# A minibinder against a Stormageddonvirus minor tail protein

The surface covered by this binder was mostly helical, mixing aromatic, polar and charged side chains, and was bordered by loop residues from both ends of the target chain. The target was a minor tail protein from Stormageddonvirus, possibly just one domain of it. Nothing was measured: all structures and outcomes here were computed predictions.

Target sequence: MTARIPFRSTIRISRRVLEFLQGTHAYQSPNDRQIVSDVDRWLMEAIQNAEGDMRKDGSIRAELTTQERNALWNYVHTMRIGAQENLPDPDARGDYLAAKALMQQLEEI

Starting binder, 68 residues: LSIFEKLMIKLEKYLDENSLDGIKEFLAELKAAIEEVVAKDPSISEDEGEKIFFRIKFDVLYMYEQRQ

Predicted starting complex, target first:
Amino acid sequence: MTARIPFRSTIRISRRVLEFLQGTHAYQSPNDRQIVSDVDRWLMEAIQNAEGDMRKDGSIRAELTTQERNALWNYVHTMRIGAQENLPDPDARGDYLAAKALMQQLEEI
Amino acid sequence: LSIFEKLMIKLEKYLDENSLDGIKEFLAELKAAIEEVVAKDPSISEDEGEKIFFRIKFDVLYMYEQRQ
């Protein structure tokens, strides 16, 4: 039985990951077409739109295309590597676990 | 032919057949091939191998989507 690959997938993005993304240049400057790629801009716009329905725990559910999921994976891979380098600091551990969890969600087909 | 050249031939075939099961087989074989390259080449980190694999995976899934 063959499952169709979804055109858009609902991705749950935790508060910790949102805080990391909000610190990136792409999030702070989504309309700067000279510096920010189209896919990064689309991703950050989708995230900002989903923030209108933010859950009580500070998480969001964003509907992301495959290209936007790829861009998100690259951002959270960077987050994981930076956090891993600062273990066992408790804040770094929190970031590491949040990034790893989102990467696992994005890696599922 | 190299392992990667053989894999690209498989990918083209599975995309033409619109075979998700074939694409999953391709991705599993690609992951193993990249892991072997990383193991043999100290200039390539495991993290970089992971980035290369997932970049290709997302591109392949996008190509599959475009054929639907």

The binder's third helix made most of the starting contacts. Its Asp47 and Glu50 paired with target Arg80, its Phe54 and Phe58 lay against target Trp73, and its Glu65 reached target Phe7 and Thr66. Each trial made substitutions in the template, meaning the best binder so far, and was judged against it.

## Trial 1: p.Glu50Asp + p.Phe54Gln + p.Phe58Gly

These substitutions were predicted to weaken binding, and no reliable pose emerged. In the template, all three binder residues touched target Trp73, and Glu50 also bonded to target His77 and Arg80. Shortening the acid and removing two rings altered much of that patch at once, so no single cause could be identified.

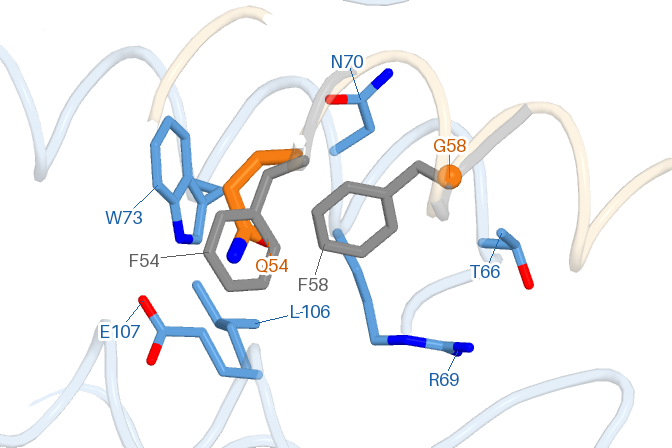
p.Phe58Gly and p.Phe54Gln near target Arg69, Asn70, Trp73 and Glu107, with the variant laid onto the template's pose (old side chains gray, new orange, target residues blue). The close-ups each come from a single predicted structure, whose polar contacts are dashed; the description keeps to bonds found in a majority of the models.

## Trial 2: p.Leu20Pro + p.Lys31Asn + p.Phe54Gln

The predicted effect was negative, and the binder's placement became uncertain. Binder Leu20 had rested on target Ile5 and Phe54 on target Trp73 and Glu107, while Lys31 had no steady partner. Proline may have disturbed the second helix, though this trial did not isolate it.

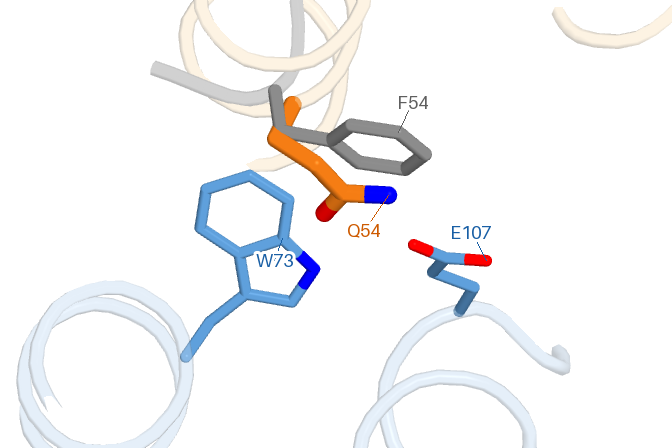
p.Phe54Gln beside target Trp73 and Glu107.

## Trial 3: p.Leu27Phe + p.Ala28Val

This variant was predicted to bind more tightly and became the template. In the binder's second helix, Leu27 had only grazed target Ile109, whereas phenylalanine packed against it. Position 28 had no steady contact before or after. Better burial of a hydrophobic target side chain was a plausible explanation, although valine might also have contributed.

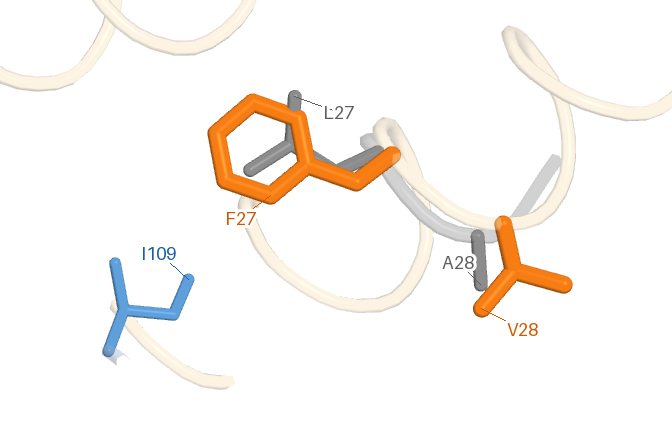
p.Leu27Phe and p.Ala28Val, with target Ile109.

## Trial 4: p.Asp47Ser + p.Glu50Ile

The pair was expected to hurt binding badly, and the model could not place the binder with confidence. Both binder acids had formed salt bridges with target Arg80, and Glu50 had hydrogen-bonded to target His77. Neither replacement carried a charge, which probably left the arginine without a good partner.

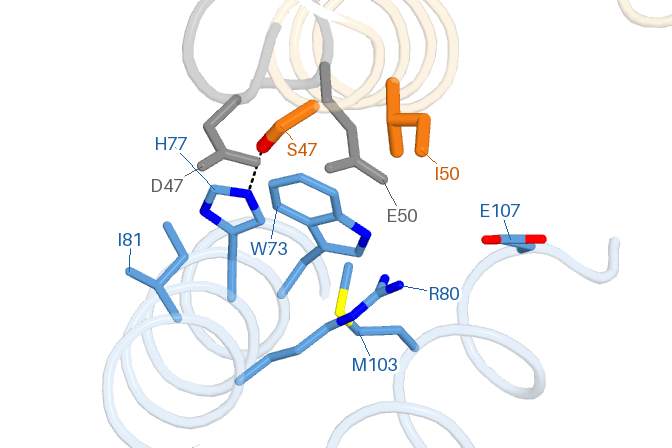
p.Glu50Ile and p.Asp47Ser near target Trp73, His77, Arg80 and Ile81.

## Trial 5: p.Lys51Val + p.Arg55Glu + p.Glu65Asp

This combination was predicted to bind more weakly, with no dependable pose. Binder Lys51 had lain across target Trp73 and His77, Arg55 had brushed target Asn70, and Glu65 had engaged target Phe7, Thr66 and Arg69. Shorter side chains may have fallen short of their partners, or the charge reversal may have been unwelcome.

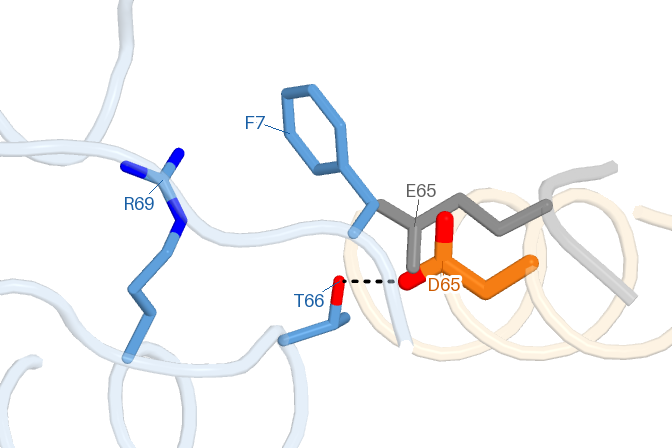
p.Glu65Asp with target Phe7, Thr66 and Arg69.

## Trial 6: p.Ile44Leu + p.Lys51Gln + p.Arg55Asn

Together these were predicted to strengthen binding greatly, and all three were carried forward. Binder Gln51 kept the lysine's contact with target Trp73 and added a hydrogen bond to target Asn74. Binder Asn55 also bonded to Asn74, where the arginine had merely skimmed Asn70. The backbone of binder Asp47 gained a hydrogen bond to target His77, while loop position 44 stayed without a steady contact.

Amides can both donate and accept hydrogen bonds, making them natural partners for asparagine. That likely mattered, though the individual contributions were not separated.

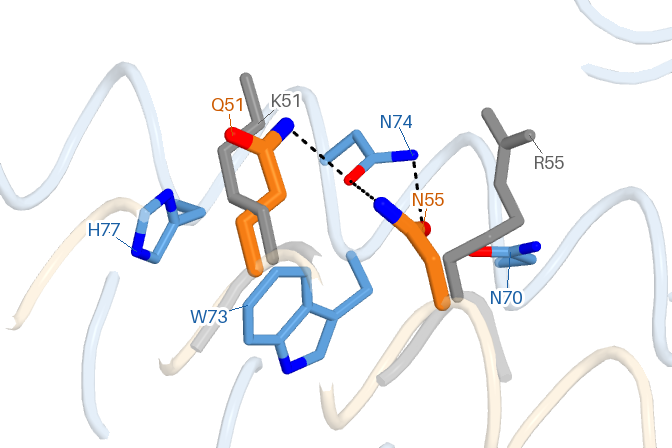
p.Lys51Gln and p.Arg55Asn near target Asn70, Trp73, Asn74 and His77.

## Trial 7: p.Phe58Gly + p.Glu65Tyr

The predicted effect was strongly negative, and the docking was unresolved. Binder Phe58 had nestled among target Arg69, Asn70, Trp73 and Leu106, and Glu65 had hydrogen-bonded to target Thr66. Glycine offers no side chain for packing and destabilizes helices, but the bulky tyrosine could also have interfered.

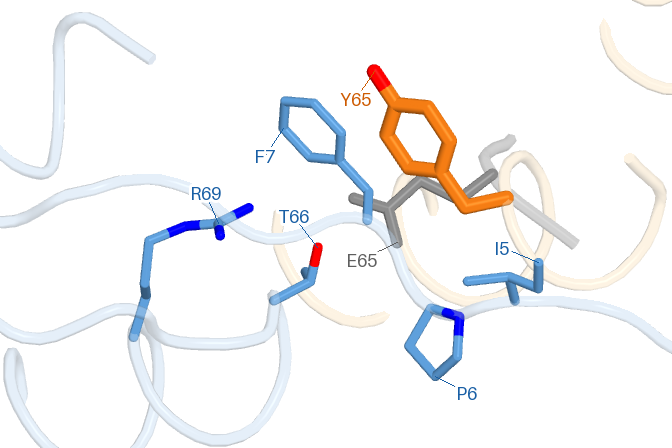
p.Glu65Tyr near target Phe7, Thr66 and Arg69.

## Trial 8: p.Leu61Glu

This substitution was expected to hurt binding. Binder Leu61 had packed against target Ile109; glutamate instead touched target Phe7 and formed a salt bridge with target Arg69. The new ion pair presumably did not repay the cost of losing hydrophobic contact and bringing a charge into the interface.

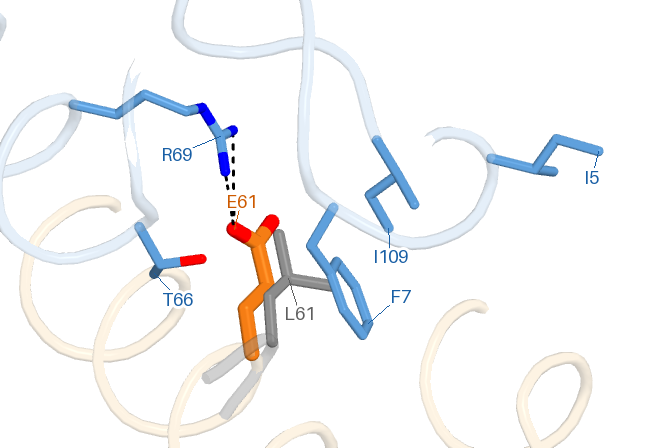
p.Leu61Glu among target Phe7, Arg69 and Ile109.

## Trial 9: p.Phe58Tyr + p.Glu65Ala

This variant was predicted to bind far more weakly and yielded no trustworthy pose. Tyrosine added a hydroxyl to the binder ring that had sat by target Trp73 and Leu106, perhaps crowding the site. Alanine could not reproduce the side-chain hydrogen bond from binder Glu65 to target Thr66. Either might have been responsible.

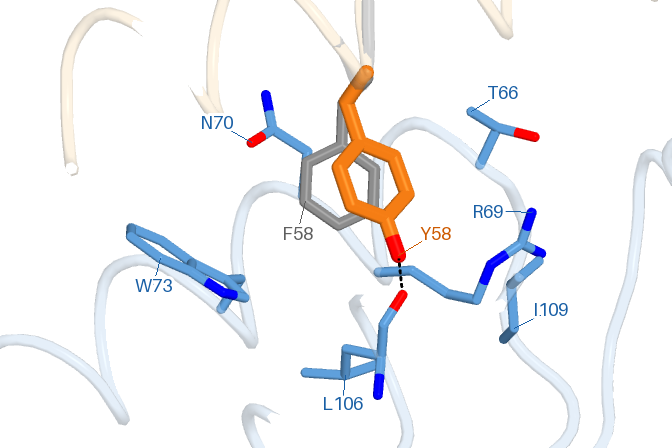
p.Phe58Tyr near target Arg69, Asn70, Trp73 and Leu106.

## Trial 10: p.Phe58Asn

Alone, this substitution was predicted to weaken binding sharply, leaving the pose in doubt. The result isolated binder position 58. A small polar amide probably could not replace the broad, nonpolar ring against target Trp73, Leu106 and the neighboring side chains.

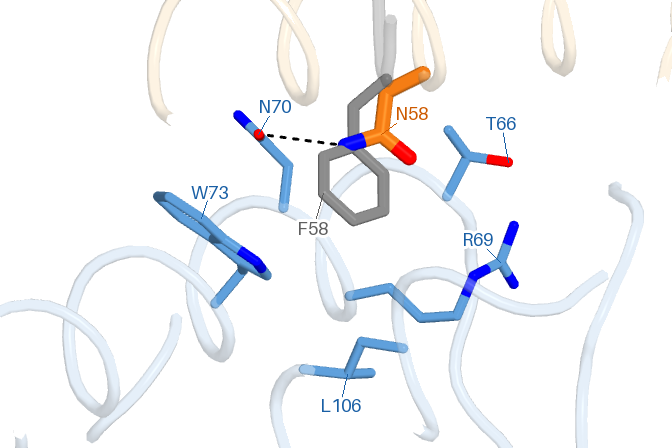
p.Phe58Asn near target Arg69, Asn70, Trp73 and Leu106.

## Trial 11: p.Leu20Ile + p.Asp47Trp

The predicted effect was large and negative. Binder position 20 had no steady contact in either form. Trp47 packed on target Ile81 and Gln84 but lost the aspartate's salt bridge to Arg80 and backbone bond to His77. Hydrogen bonds from binder Glu50 to target His77 and binder Gln51 to target Asn74 also disappeared. Binder Glu65 gained contacts with target Pro6 and the Phe7 backbone, which apparently could not offset the damaged polar network.

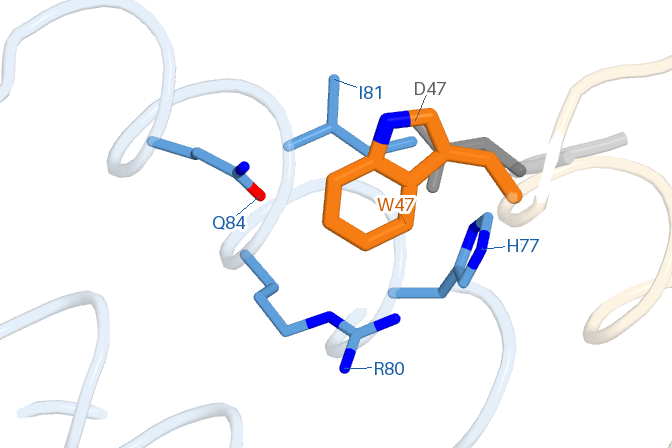
p.Asp47Trp with target His77, Arg80, Ile81 and Gln84.

## Trial 12: p.Asp47Phe + p.Glu50Arg + p.Phe54Leu

These were expected to hurt binding severely, and no convincing complex was obtained. Both acidic partners of target Arg80 were gone, and binder Arg50 may have repelled it. Leucine also replaced the binder ring beside target Trp73, with an effect that could not be separated from the rest.

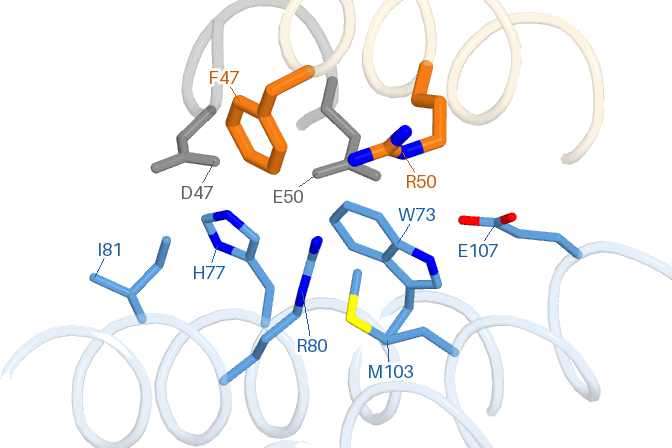
p.Glu50Arg and p.Asp47Phe near target His77, Arg80, Ile81 and Glu107.

## Trial 13: p.Phe58Met + p.Tyr62His

Much weaker binding was predicted. Binder Met58 retained contact with target Asn70 but lost Arg69, Trp73 and Leu106, while His62 touched target Gln67 as the tyrosine had. Binder Phe54 picked up target Leu106, and binder Gln51 lost its bond to target Asn74. The contacts suggested that hydrophobicity without the ring's shape was insufficient at position 58, though histidine may have shared the cost.

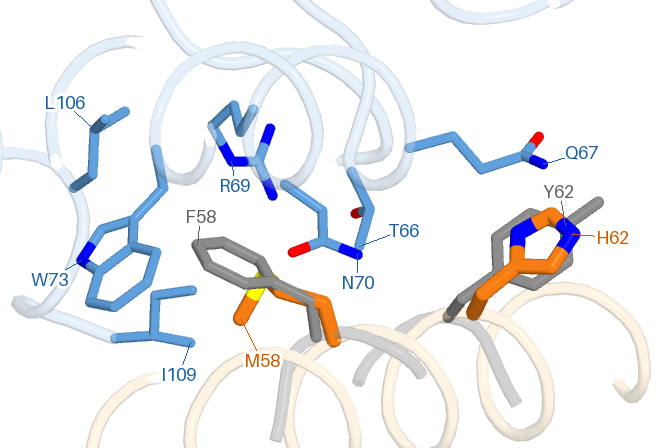
p.Phe58Met and p.Tyr62His near target Gln67, Asn70, Trp73 and Leu106.

## Trial 14: p.Lys24Arg

Predicted binding was essentially unchanged, and the template was kept. Binder Lys24 had only glanced off target Ile109, and arginine found no steady contact. Exchanging positive side chains at the rim seemed to matter little.

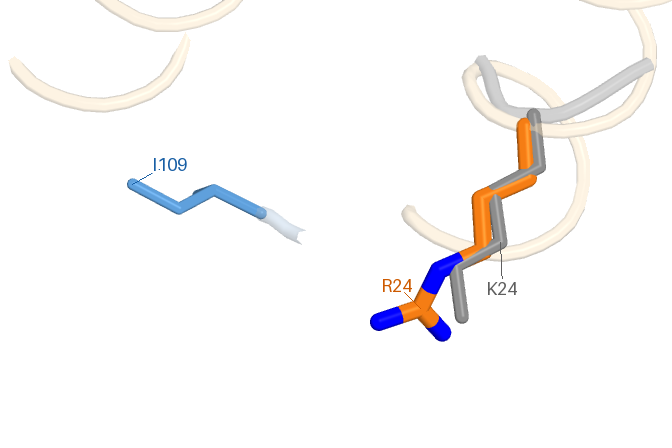
p.Lys24Arg near target Ile109.

## Trial 15: p.Phe54Gln

This substitution was predicted to strengthen binding and entered the template. Binder Gln54 packed on target Trp73 and Glu107 just as phenylalanine had, so the contacts did not explain the gain. An amide may have better suited this partly charged spot. The same substitution had appeared in trials 1 and 2, whose losses probably came from the accompanying substitutions or the earlier template.

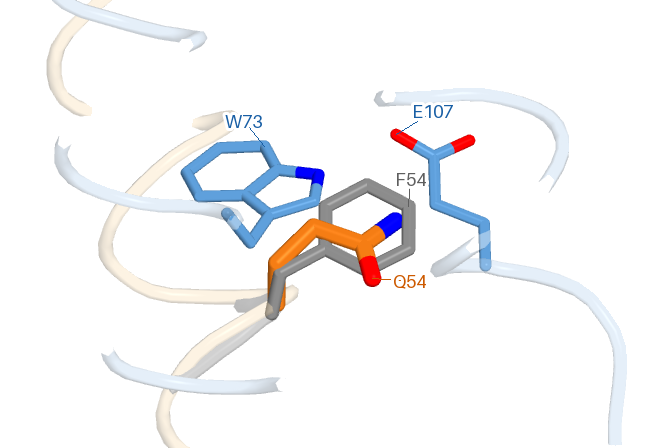
p.Phe54Gln against target Trp73 and Glu107.

## Trial 16: p.Arg67Leu

The predicted effect was about neutral, so the substitution was not adopted. Binder Arg67 had made marginal contact with target Arg4, and leucine made none steadily. Binder Gln68 also lost its packing on target Phe7, suggesting that these terminal contacts contributed little.

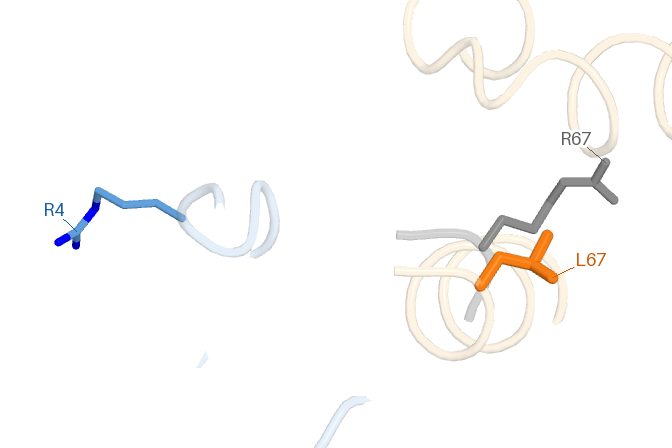
p.Arg67Leu near target Arg4.

## Trial 17: p.Phe58Trp + p.Leu61Phe

This pair was predicted to weaken binding considerably, and no clear binding mode remained. Binder Phe58 had still been seated by target Trp73 and Leu106, while Leu61 now only lightly touched target Thr66 and Ile109. Enlarging both residues, one helical turn apart, may have overfilled the space.

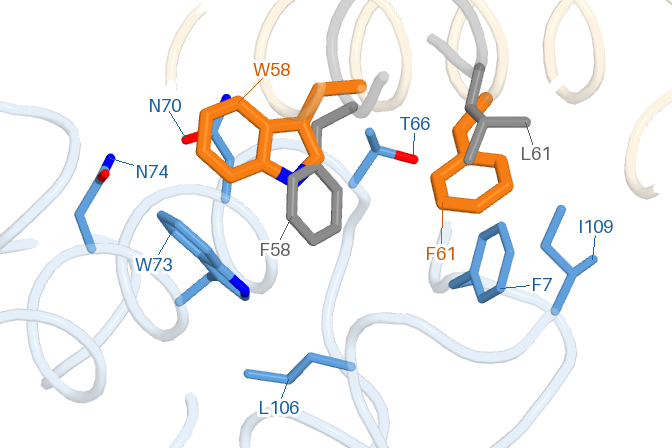
p.Phe58Trp and p.Leu61Phe near target Thr66, Trp73, Leu106 and Ile109.

## Trial 18: p.Glu50Asp + p.Asn55Glu + p.Arg67Lys

The variant was predicted to bind much more weakly, and its position on the target was uncertain. Binder Asp50 may have been too short to reach target His77 and Arg80 as glutamate had. Binder Glu55 lacked the side-chain hydrogen-bond donor that asparagine had offered target Asn74. Given trial 16, position 67 was the least likely cause.

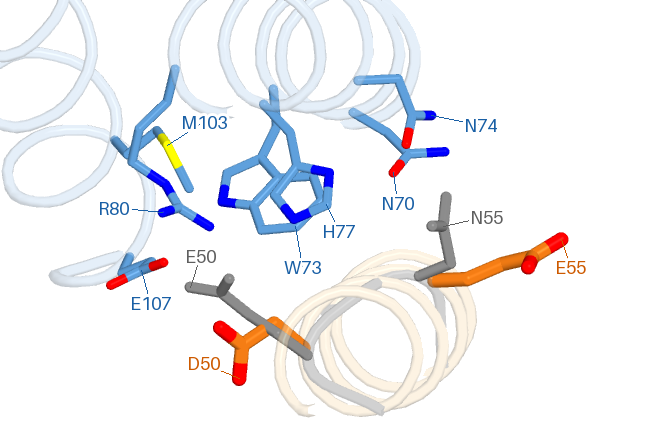
p.Glu50Asp and p.Asn55Glu near target Asn74, His77 and Arg80.

## The final design

The best design came from trial 15 and carried p.Leu27Phe + p.Ala28Val + p.Ile44Leu + p.Lys51Gln + p.Phe54Gln + p.Arg55Asn. It was predicted to bind far more tightly than the starting binder, with a confidently modelled interface.

Final sequence: LSIFEKLMIKLEKYLDENSLDGIKEFFVELKAAIEEVVAKDPSLSEDEGEQIFQNIKFDVLYMYEQRQ

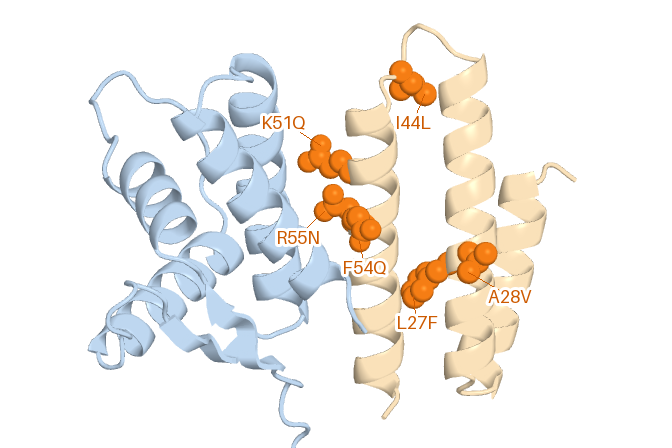
The whole final complex, with the target pale blue, the binder pale orange and side chains differing from the start as orange spheres.

## What the target asked of a binder

The predictions favored phenylalanine at binder position 58, against target Arg69, Asn70, Trp73 and Leu106. Every variant that replaced it fared worse, although only asparagine was tested alone. They also favored acids at 47 and 50 for target Arg80, amides at 51 and 55 for target Asn74, and glutamine at 54 beside target Trp73 and Glu107. Near target Ile109, they leaned toward hydrophobic residues, Phe27 and Leu61. Binder Glu65, by target Phe7 and Thr66, appeared worth keeping, though it was never varied alone. Binder positions 24 and 67 tolerated the replacements tried.

The predictions argued against removing the acids that faced target Arg80, changing the ring at binder position 58, or placing an acid at 61, even one that gained a salt bridge.